# A nanobody at the tryptophan face of RsfS

A tryptophan sits on a strand of the ribosomal silencing factor RsfS from Flavobacteriales, offering its broad ring to the nanobody whose variants are ranked here. Every structure and outcome is a computed prediction, and none has been tested in the laboratory.

Target sequence: MTLKDTIVEGYLEGKAKDVICLDLRNIDGAVSDFFIIAHGDSATHVEGINRSIYKKCVNALNEKPWHEEGKGNSEWILMDYVNVVAHIFYKEKRGFYNIEDLWGDAPREEFNITENA

Starting nanobody: EVQLVESGGGLVQPGGSLTLSCAASGFTSSDYINAWYRQAPGKKRELVAWILDDGSTRNMDSVKGRFTISRDNAKNSVYLQMNSLRAEDTAVYYCAKRMALSGLLGGNVRAYWGQGTLVTVSS

Here is the predicted structure of the unmutated complex.
């Protein structure tokens, strides 16, 4: 199982909302191969998603992120695994930062898309 | 001024070896990752290997057991030793250096890339 797939499983086990994967491998200037993006409905939910991803990657692959930011700040947690970067937003901040539009030319895969509202 | 300069590409027969070099200058932070990528014509860019400041390395599965990334801090250089080369290893190889992703919404300009060096594996 790849790192990308393992991280997606971590999101899904953590009940993350609207999980998408952007494939950046053909995008000039991109710093990673994949961005995976989702949100949680509360601060506790965002933190739970972070822990779910972390544990899944350690248990399945013995992989830890090279860098994490935003732990303790439940608006946006970033987990940098080098070739994959996991983004976890609080739901109301996901549209504000709009990183998905920044990479809107990247092919995307959607996993657990929910109905709007 | 920040610069990455690759060298060592060339024509090699299958089963052969090459060493790629990436000389770095102008970098002031110790939180960089150094990576080699490659891109064959008509294909998506592929991460090949990376090395951290603490010496930790990783090779991607496509090259595991054949390629070795290393560095020499005294020379500010990163190397890719490529052994048992195959035709599918033919690509332009790029070294890249970036900080951990932080504030990505405000700038992905912190990734630095060399100009690339061509490796051709031909029988």
């Amino acid at each position: 199982m790849t790192l990308k797939d393992t991280i997606v499983e971590g999101y899904l086990e953590g009940k993350a909302k609207d999980v998408i994967c952007l494939d950046l491998r053909n995008i000039d200037g991109a710093v990673s191969d994949f961005f995976i993006i989702a949100h949680g409905d509360s601060a506790t939910h965002v933190e739970g998603i972070n822990r779910s991803i972390y544990k899944k990657c350690v248990n399945a692959l013995n992989e830890k992120p090279w860098h994490e930011e935003g732990k303790g700040n439940s608006e946006w947690i970033l987990m940098d695994y080098v070739n994959v970067v996991a983004h976890i937003f609080y739901k109301e901040k996901r549209g504000f930062y709009n990183i998905e539009d920044l990479w809107g030319d990247a092919p995307r895969e959607e996993f657990n898309i929910t109905e709007n509202a | 001024e920040v610069q990455l300069v690759e060298s060592g590409g060339g024509l090699v027969q299958p089963g052969g070896s090459l060493t790629l070099s990436c000389a770095a200058s102008g970098f002031t932070s110790s939180d960089y990752i150094n990576a080699w990528y490659r891109q064959a014509p008509g294909k998506k860019r592929e991460l090949v290997a990376w090395i951290l400041d603490d010496g930790s390395t990783r090779n991607m599965d496509s090259v595991k057991g054949r390629f070795t990334i290393s560095r020499d801090n005294a020379k500010n250089s990163v190397y890719l030793q490529m052994n048992s080369l195959r035709a599918e290893d033919t690509a332009v190889y790029y070294c890249a250096k970036r900080m951990a992703l932080s504030g990505l919404l405000g700038g992905n300009v912190r990734a630095y890339w060399g100009q690339g060096t061509l490796v051709t594996v031909s029988s």

Numbering runs sequentially along each chain and follows no antibody scheme. The tryptophan is target W66. Each mutant is compared with the baseline, meaning the best design so far.

## CDR1 and the middle of CDR3

Binder D31, in CDR1, only grazes target W66. Does the D31F mutant gain or lose affinity?

Neither: predicted affinity is about the same, and the baseline stays. The phenylalanine also just grazes W66, probably from too far away to bury its ring.

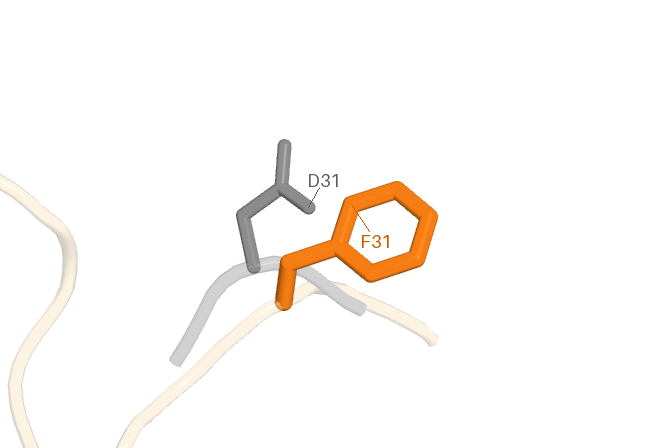
D31F, with the old side chain gray and the new one orange; target residues, blue in the close-ups, are too distant to be drawn here. Dashes in these pictures mark polar contacts in a single prediction; the discussion ignores those that don't recur across predictions.

Binder G107, in CDR3, has no lasting contact with the target. Might G107I make this a weaker binder?

It is predicted to be stronger, in fact, and G107I enters the baseline. The isoleucine lies against target W76 and I99. Binder L104 gains contact with target W76 and Y97, and binder R45 forms a salt bridge with target D33, while binder K44 leaves target N26. Covering hydrophobic surface that glycine cannot reach is the likely benefit.

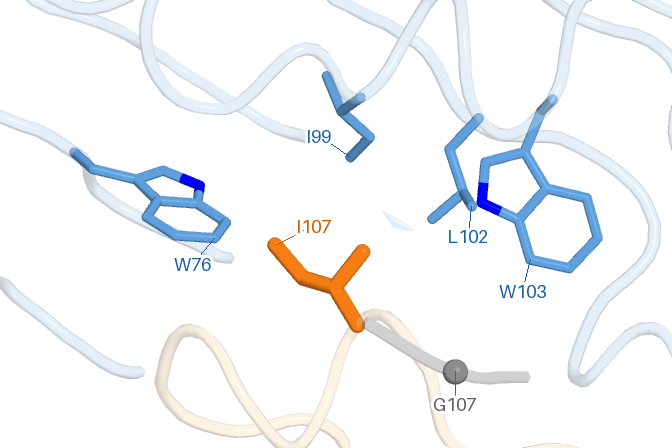
G107I near target W76, I99, L102 and W103, with the old binder laid onto the new pose.

## An acidic neighbor and the V31 loop

Binder R58, in CDR2, forms a salt bridge with target E63. How does R58Y change binding?

It erodes predicted binding, so arginine stays. Tyrosine finds no stable partner, and binder L104 loses target W76, although binder D53 gains a hydrogen bond to target W66. That bond apparently cannot make up for the missing charge pair and packing.

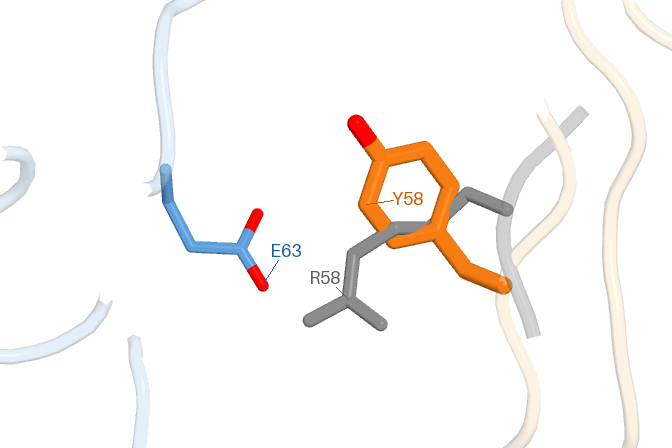
R58Y beside target E63.

Binder A111, in CDR3, rests against target V31 and shares a backbone hydrogen bond with target G29. Does affinity rise or fall with A111Q?

Computed affinity holds level, and the substitution is set aside. Glutamine keeps the V31 contact, but the G29 bond disappears, as does a bond from binder R45 to the backbone of target S32. The contacts do not show what offsets these losses.

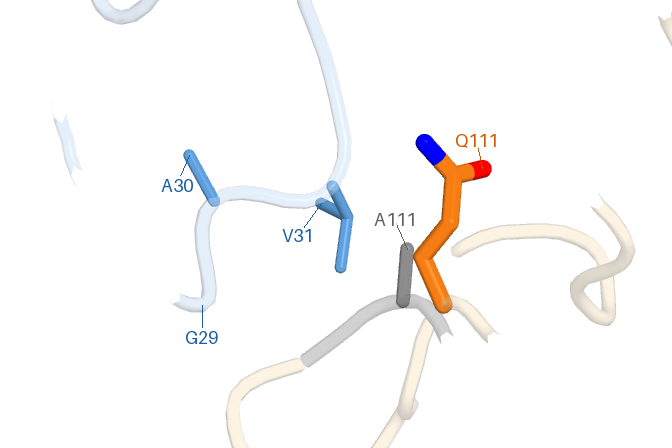
A111Q with target G29, A30 and V31.

## Around the target's aromatic rings

Binder L52, in CDR2, leans on target W66. Would L52P weaken the binder?

No, the two are modelled as roughly equivalent, and leucine is retained. Proline hardly reaches W66, but binder W50 now meets that ring and may compensate.

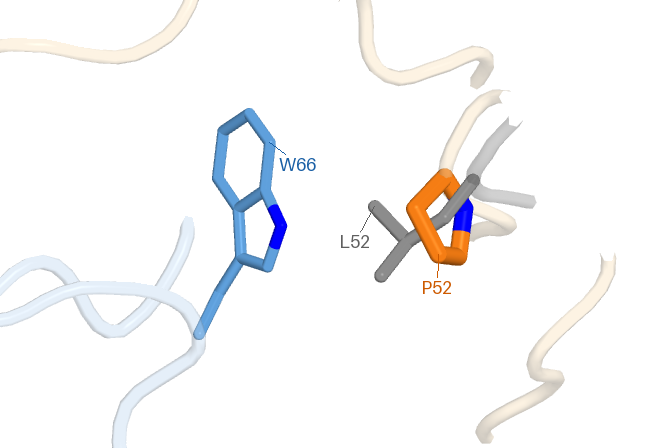
L52P next to target W66.

Binder L104, in CDR3, touches target W76 and Y97. What does L104F do to binding?

It leaves predicted binding much as it is, so the baseline stands. Phenylalanine loses W76 and only brushes Y97, which suggests that close packing at this position is not essential.

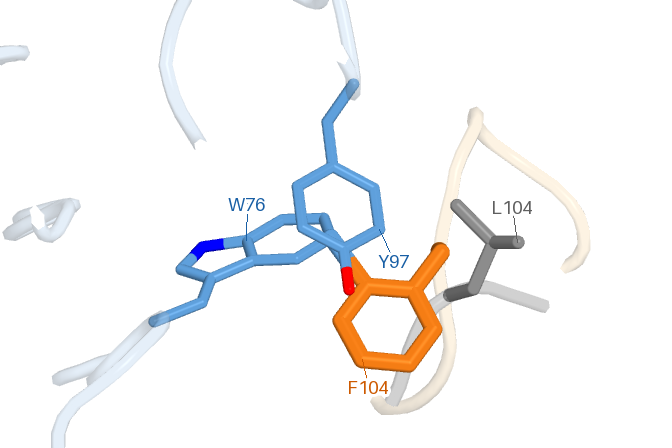
L104F with target W76 and Y97.

Binder W50, in CDR2, contacts target V82, while binder M99, in CDR3, skims target W66. Does W50V/M99W gain or lose affinity?

Neither, by the prediction, and the pair is not kept. Valine still reaches V82, the new tryptophan has no consistent contact, and binder R58 adds a hydrogen bond to the backbone of target Y81. A small hydrophobe may suffice against V82, though the two substitutions could also mask each other's effects.

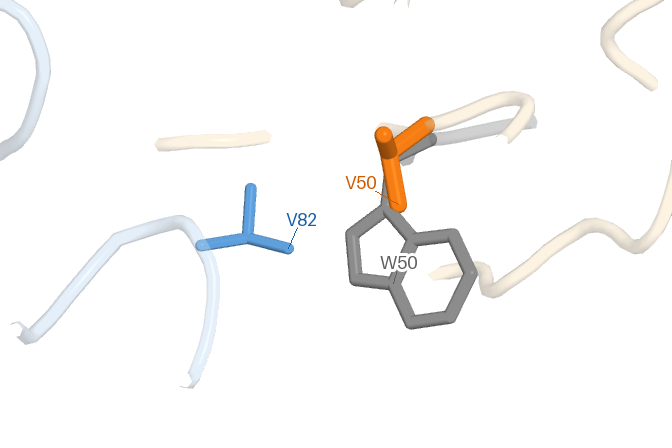
The W50V substitution beside target V82.

## CDR3 across the strands

Binder L101 nestles among target V31, F35, L78 and V85, and its backbone hydrogen-bonds to target D80. Binder S102 touches target E69. Does L101Y/S102L make a weaker binder?

On the contrary, it is expected to bind more strongly, and both substitutions join the baseline. Y101 lies against target W66 and H67, while binder L102 takes up contact with V31. Binder R45 and R98 lose their bonds to the backbones of target S32 and V31, respectively, and binder A100 leaves H67. The loop seems to rearrange so that an aromatic ring meets other rings and leucine meets aliphatic surface. This comparison cannot assign the gain to either substitution alone.

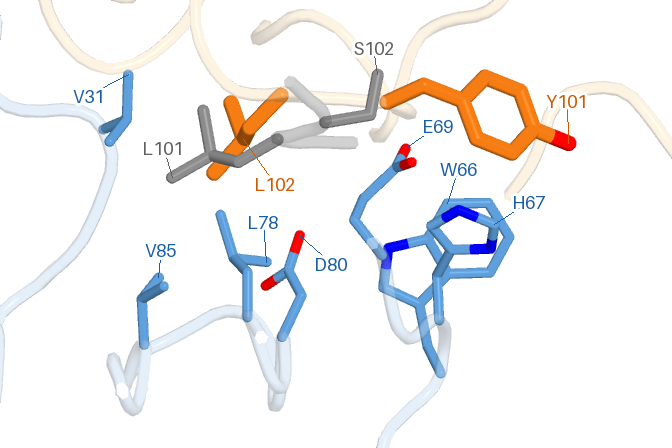
L101Y/S102L among target V31, W66, H67, E69, L78, D80 and V85.

## The flanks of CDR3

Binder N108 sits against the target's L102. How does N108L affect binding?

Modelled binding is essentially unchanged, and asparagine stays. The leucine makes only glancing contact with target L102. Binder R110 gains a salt bridge with target D28, while binder W113 loses its hydrogen bond to the backbone of target A30. Extra hydrophobicity probably offers little where the side chain scarcely meets the target.

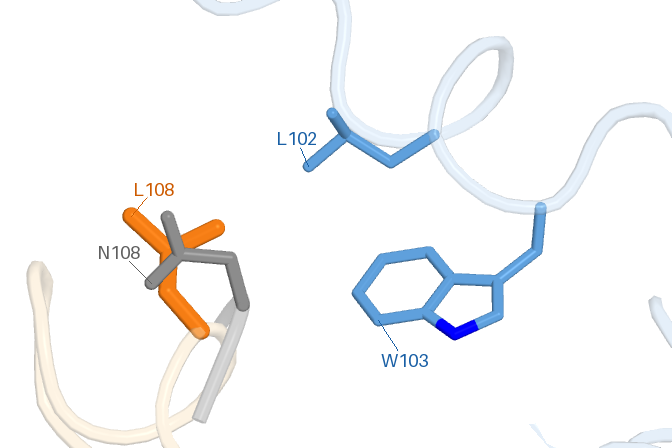
N108L near target L102 and W103.

Binder A111 still touches target V31 and bonds to target G29, backbone to backbone. Is affinity gained or lost with A111T?

Predicted affinity falls sharply, and the mutant is dropped. Threonine keeps the G29 bond and adds one to the backbone of target A30, but gives up V31. Binder W113 loses its own A30 bond, and binder A100 parts from target W66. A branch so near the backbone may shift how CDR3 sits.

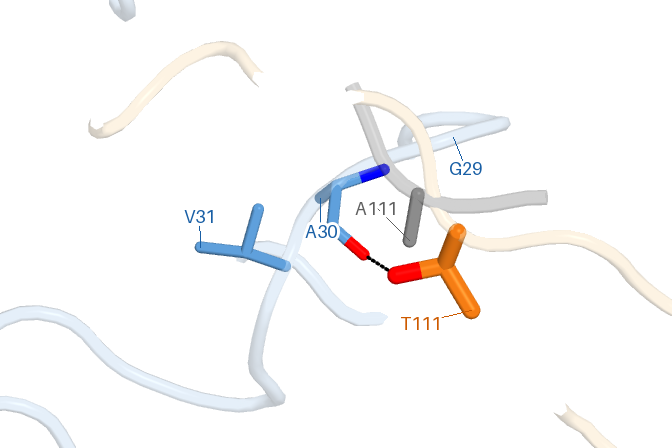
A111T with target G29, A30 and V31.

Binder R98 forms a salt bridge with target D80, lies along target V31 and hydrogen-bonds to the backbone of target V82. Might R98G be a weaker binder?

Yes, far weaker in the prediction, so arginine remains. The mutant cannot be placed reliably on the target, leaving no new contacts to interpret. Glycine removes charge, packing and side-chain hydrogen bonding at once, and may also loosen the loop.

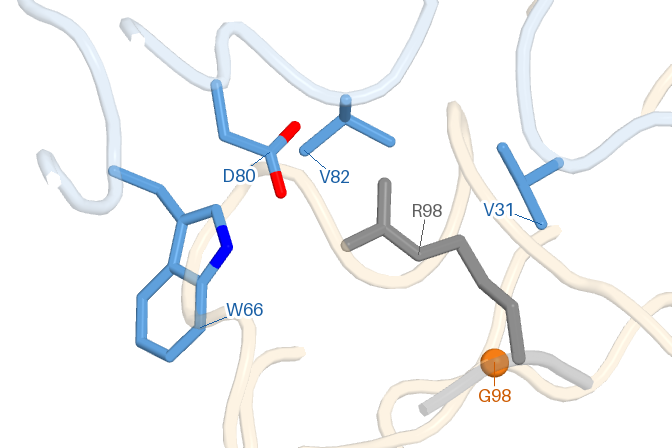
R98G laid onto the earlier design's pose, with target V31, W66, D80 and V82.

Binder V109 lightly touches target V31. How does V109E alter binding?

It reduces computed binding and is not adopted. Glutamate touches V31 just as lightly, and the bond from binder W113 to target A30 is lost. N108L loses that bond without penalty, so a likelier cause is the charge placed beside hydrophobic surface.

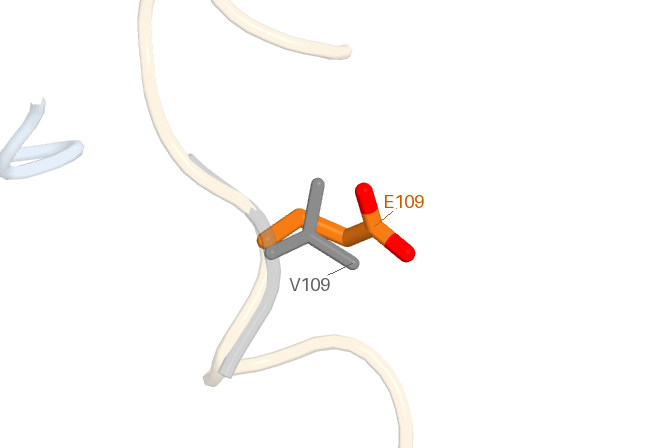
V109E, with no target residue near enough to be drawn.

Binder R110 hydrogen-bonds to the backbone of target D28 and rests on target G29 and W103. Does R110L gain or lose affinity?

It loses predicted affinity, and the baseline holds. Leucine retains only G29, and binder W113 again loses its bond to target A30. Arginine's reach and polar, positive tip probably suit this acidic stretch of loop better.

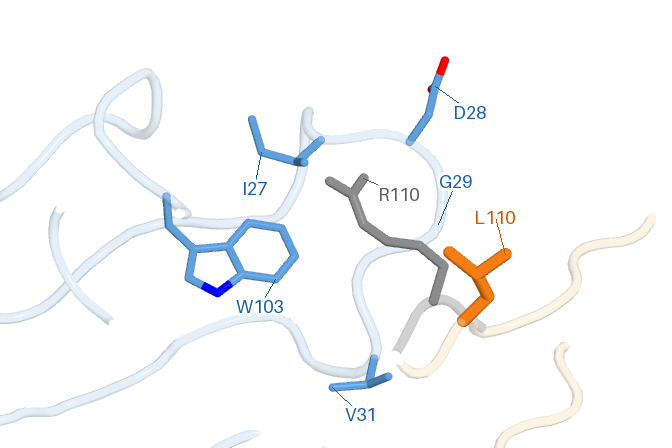
R110L among target I27, D28, G29, V31 and W103.

## Facing target W66 and H67

Binder Y101 lies against target W66 and H67. Would Y101I weaken binding?

Yes, by a large predicted margin, so tyrosine stays. Isoleucine leaves both rings for target L78 and V85, while binder R98 regains its bond to the backbone of target V31. Losing the ring contacts is the likely cost, and isoleucine may also compete with binder L102 for the aliphatic patch.

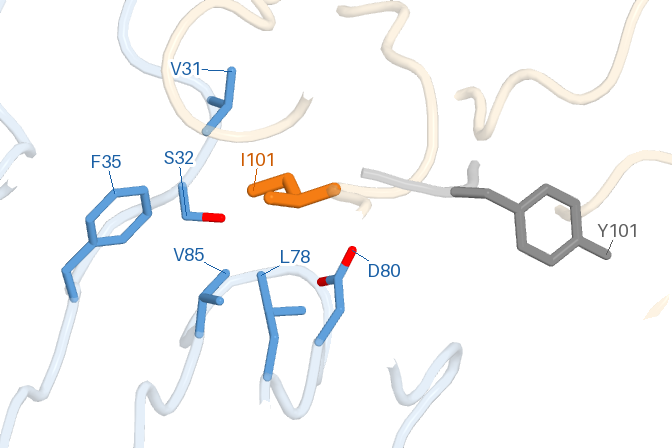
Y101I with target V31, S32, F35, L78, D80 and V85, the old binder laid onto the new pose.

With binder Y101 still on target W66 and H67, how does Y101T change binding?

It lowers modelled binding, though less than isoleucine does, and is also set aside. Threonine holds H67 but misses W66. Binder A100 loses W66 too, and binder W113 loses its bond to target A30. Both replacements give up the tryptophan, suggesting that tyrosine's value lies in spanning the two rings.

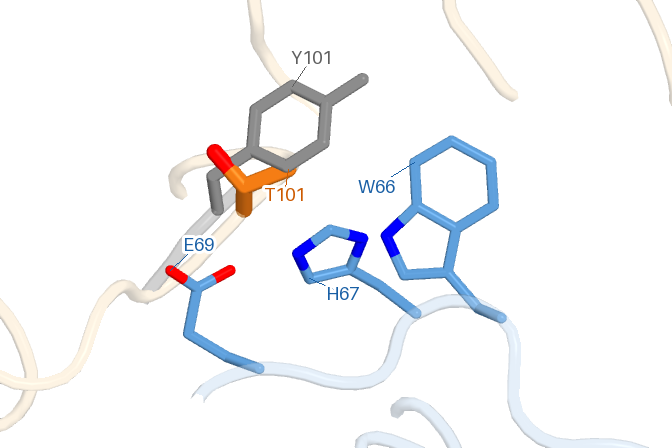
Y101T beside target W66, H67 and E69.

## Against target G29, A30 and V31

Binder A111 sets its methyl group against target V31, beside its backbone bond to target G29. Does affinity go up or down with A111Y?

Predicted affinity drops steeply, and the mutant is discarded. No trustworthy bound arrangement emerges. A bulky, rigid ring plausibly cannot fit where the two backbones run so close.

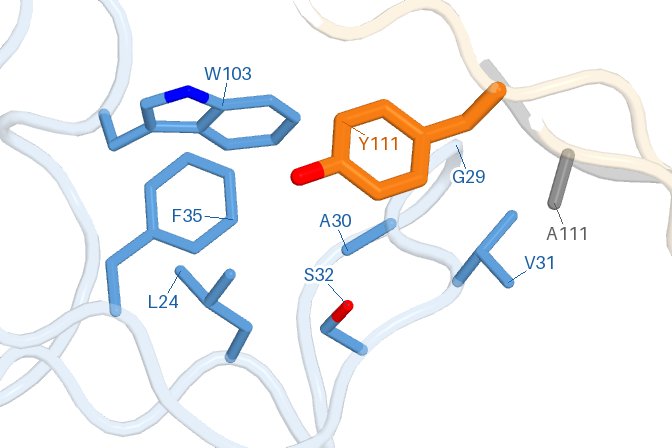
A111Y with target L24, G29, A30, V31, S32, F35 and W103.

Binder A111 therefore keeps its contacts with target G29 and V31. Does A111Q make a weaker binder now that the baseline carries L101Y/S102L?

No, it is predicted to make a stronger one, and A111Q is carried forward. Glutamine preserves both the G29 bond and the V31 contact. Binder Y37 reaches target N83, binder L102 reaches target V85, and the backbone of binder G103 bonds to target E69. Meanwhile, binder I107 leaves target W76 and I99, and binder W113 loses its bond to target A30.

Flexible and unbranched near the backbone, glutamine may fit where threonine and tyrosine do not. Since the same substitution is neutral without L101Y/S102L, its benefit appears to depend on the rest of CDR3.

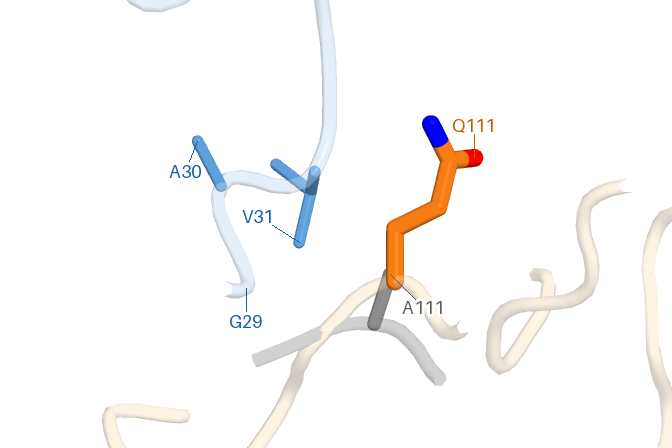
A111Q against target G29, A30 and V31.

## The whole interface

The best design overall is L101Y/S102L/G107I/A111Q. Its predicted binding is far better than that of the starting nanobody, and its interface is modelled with confidence.

Its sequence: EVQLVESGGGLVQPGGSLTLSCAASGFTSSDYINAWYRQAPGKKRELVAWILDDGSTRNMDSVKGRFTISRDNAKNSVYLQMNSLRAEDTAVYYCAKRMAYLGLLGINVRQYWGQGTLVTVSS

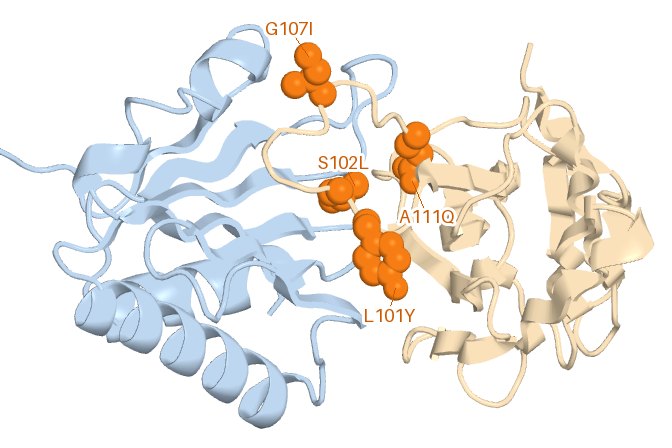
The final complex, with the target pale blue, the binder pale orange and the side chains that differ from the start as orange spheres.

The predictions favor a binder that covers target W66 and the neighboring aliphatic surface. Binder I33, W50, L52 and A100 gather around the tryptophan, with some tolerance for change at 50 and 52. The preferred CDR3 pairs an aromatic side chain at 101, spanning target W66 and H67, with a leucine at 102 against target V31, L78 and V85. Isoleucine at binder position 107 is favored over glycine when introduced, although its direct contacts do not persist.

Arginine is favored opposite the target's acidic residues, above all at binder position 98, facing D80, and also at 110, near D28. It outranks tyrosine at 58 as well, though the salt bridge to target E63 is absent from the final interface. Binder position 111 suits alanine or, alongside Y101 and L102, preferably glutamine, with its backbone bonded to target G29.

The predictions argue against removing those arginines, replacing Y101 with a smaller branched residue, putting a negative charge at 109, or placing threonine or a bulky ring at 111. They show no reward for extra hydrophobic bulk at binder positions 31, 104 and 108.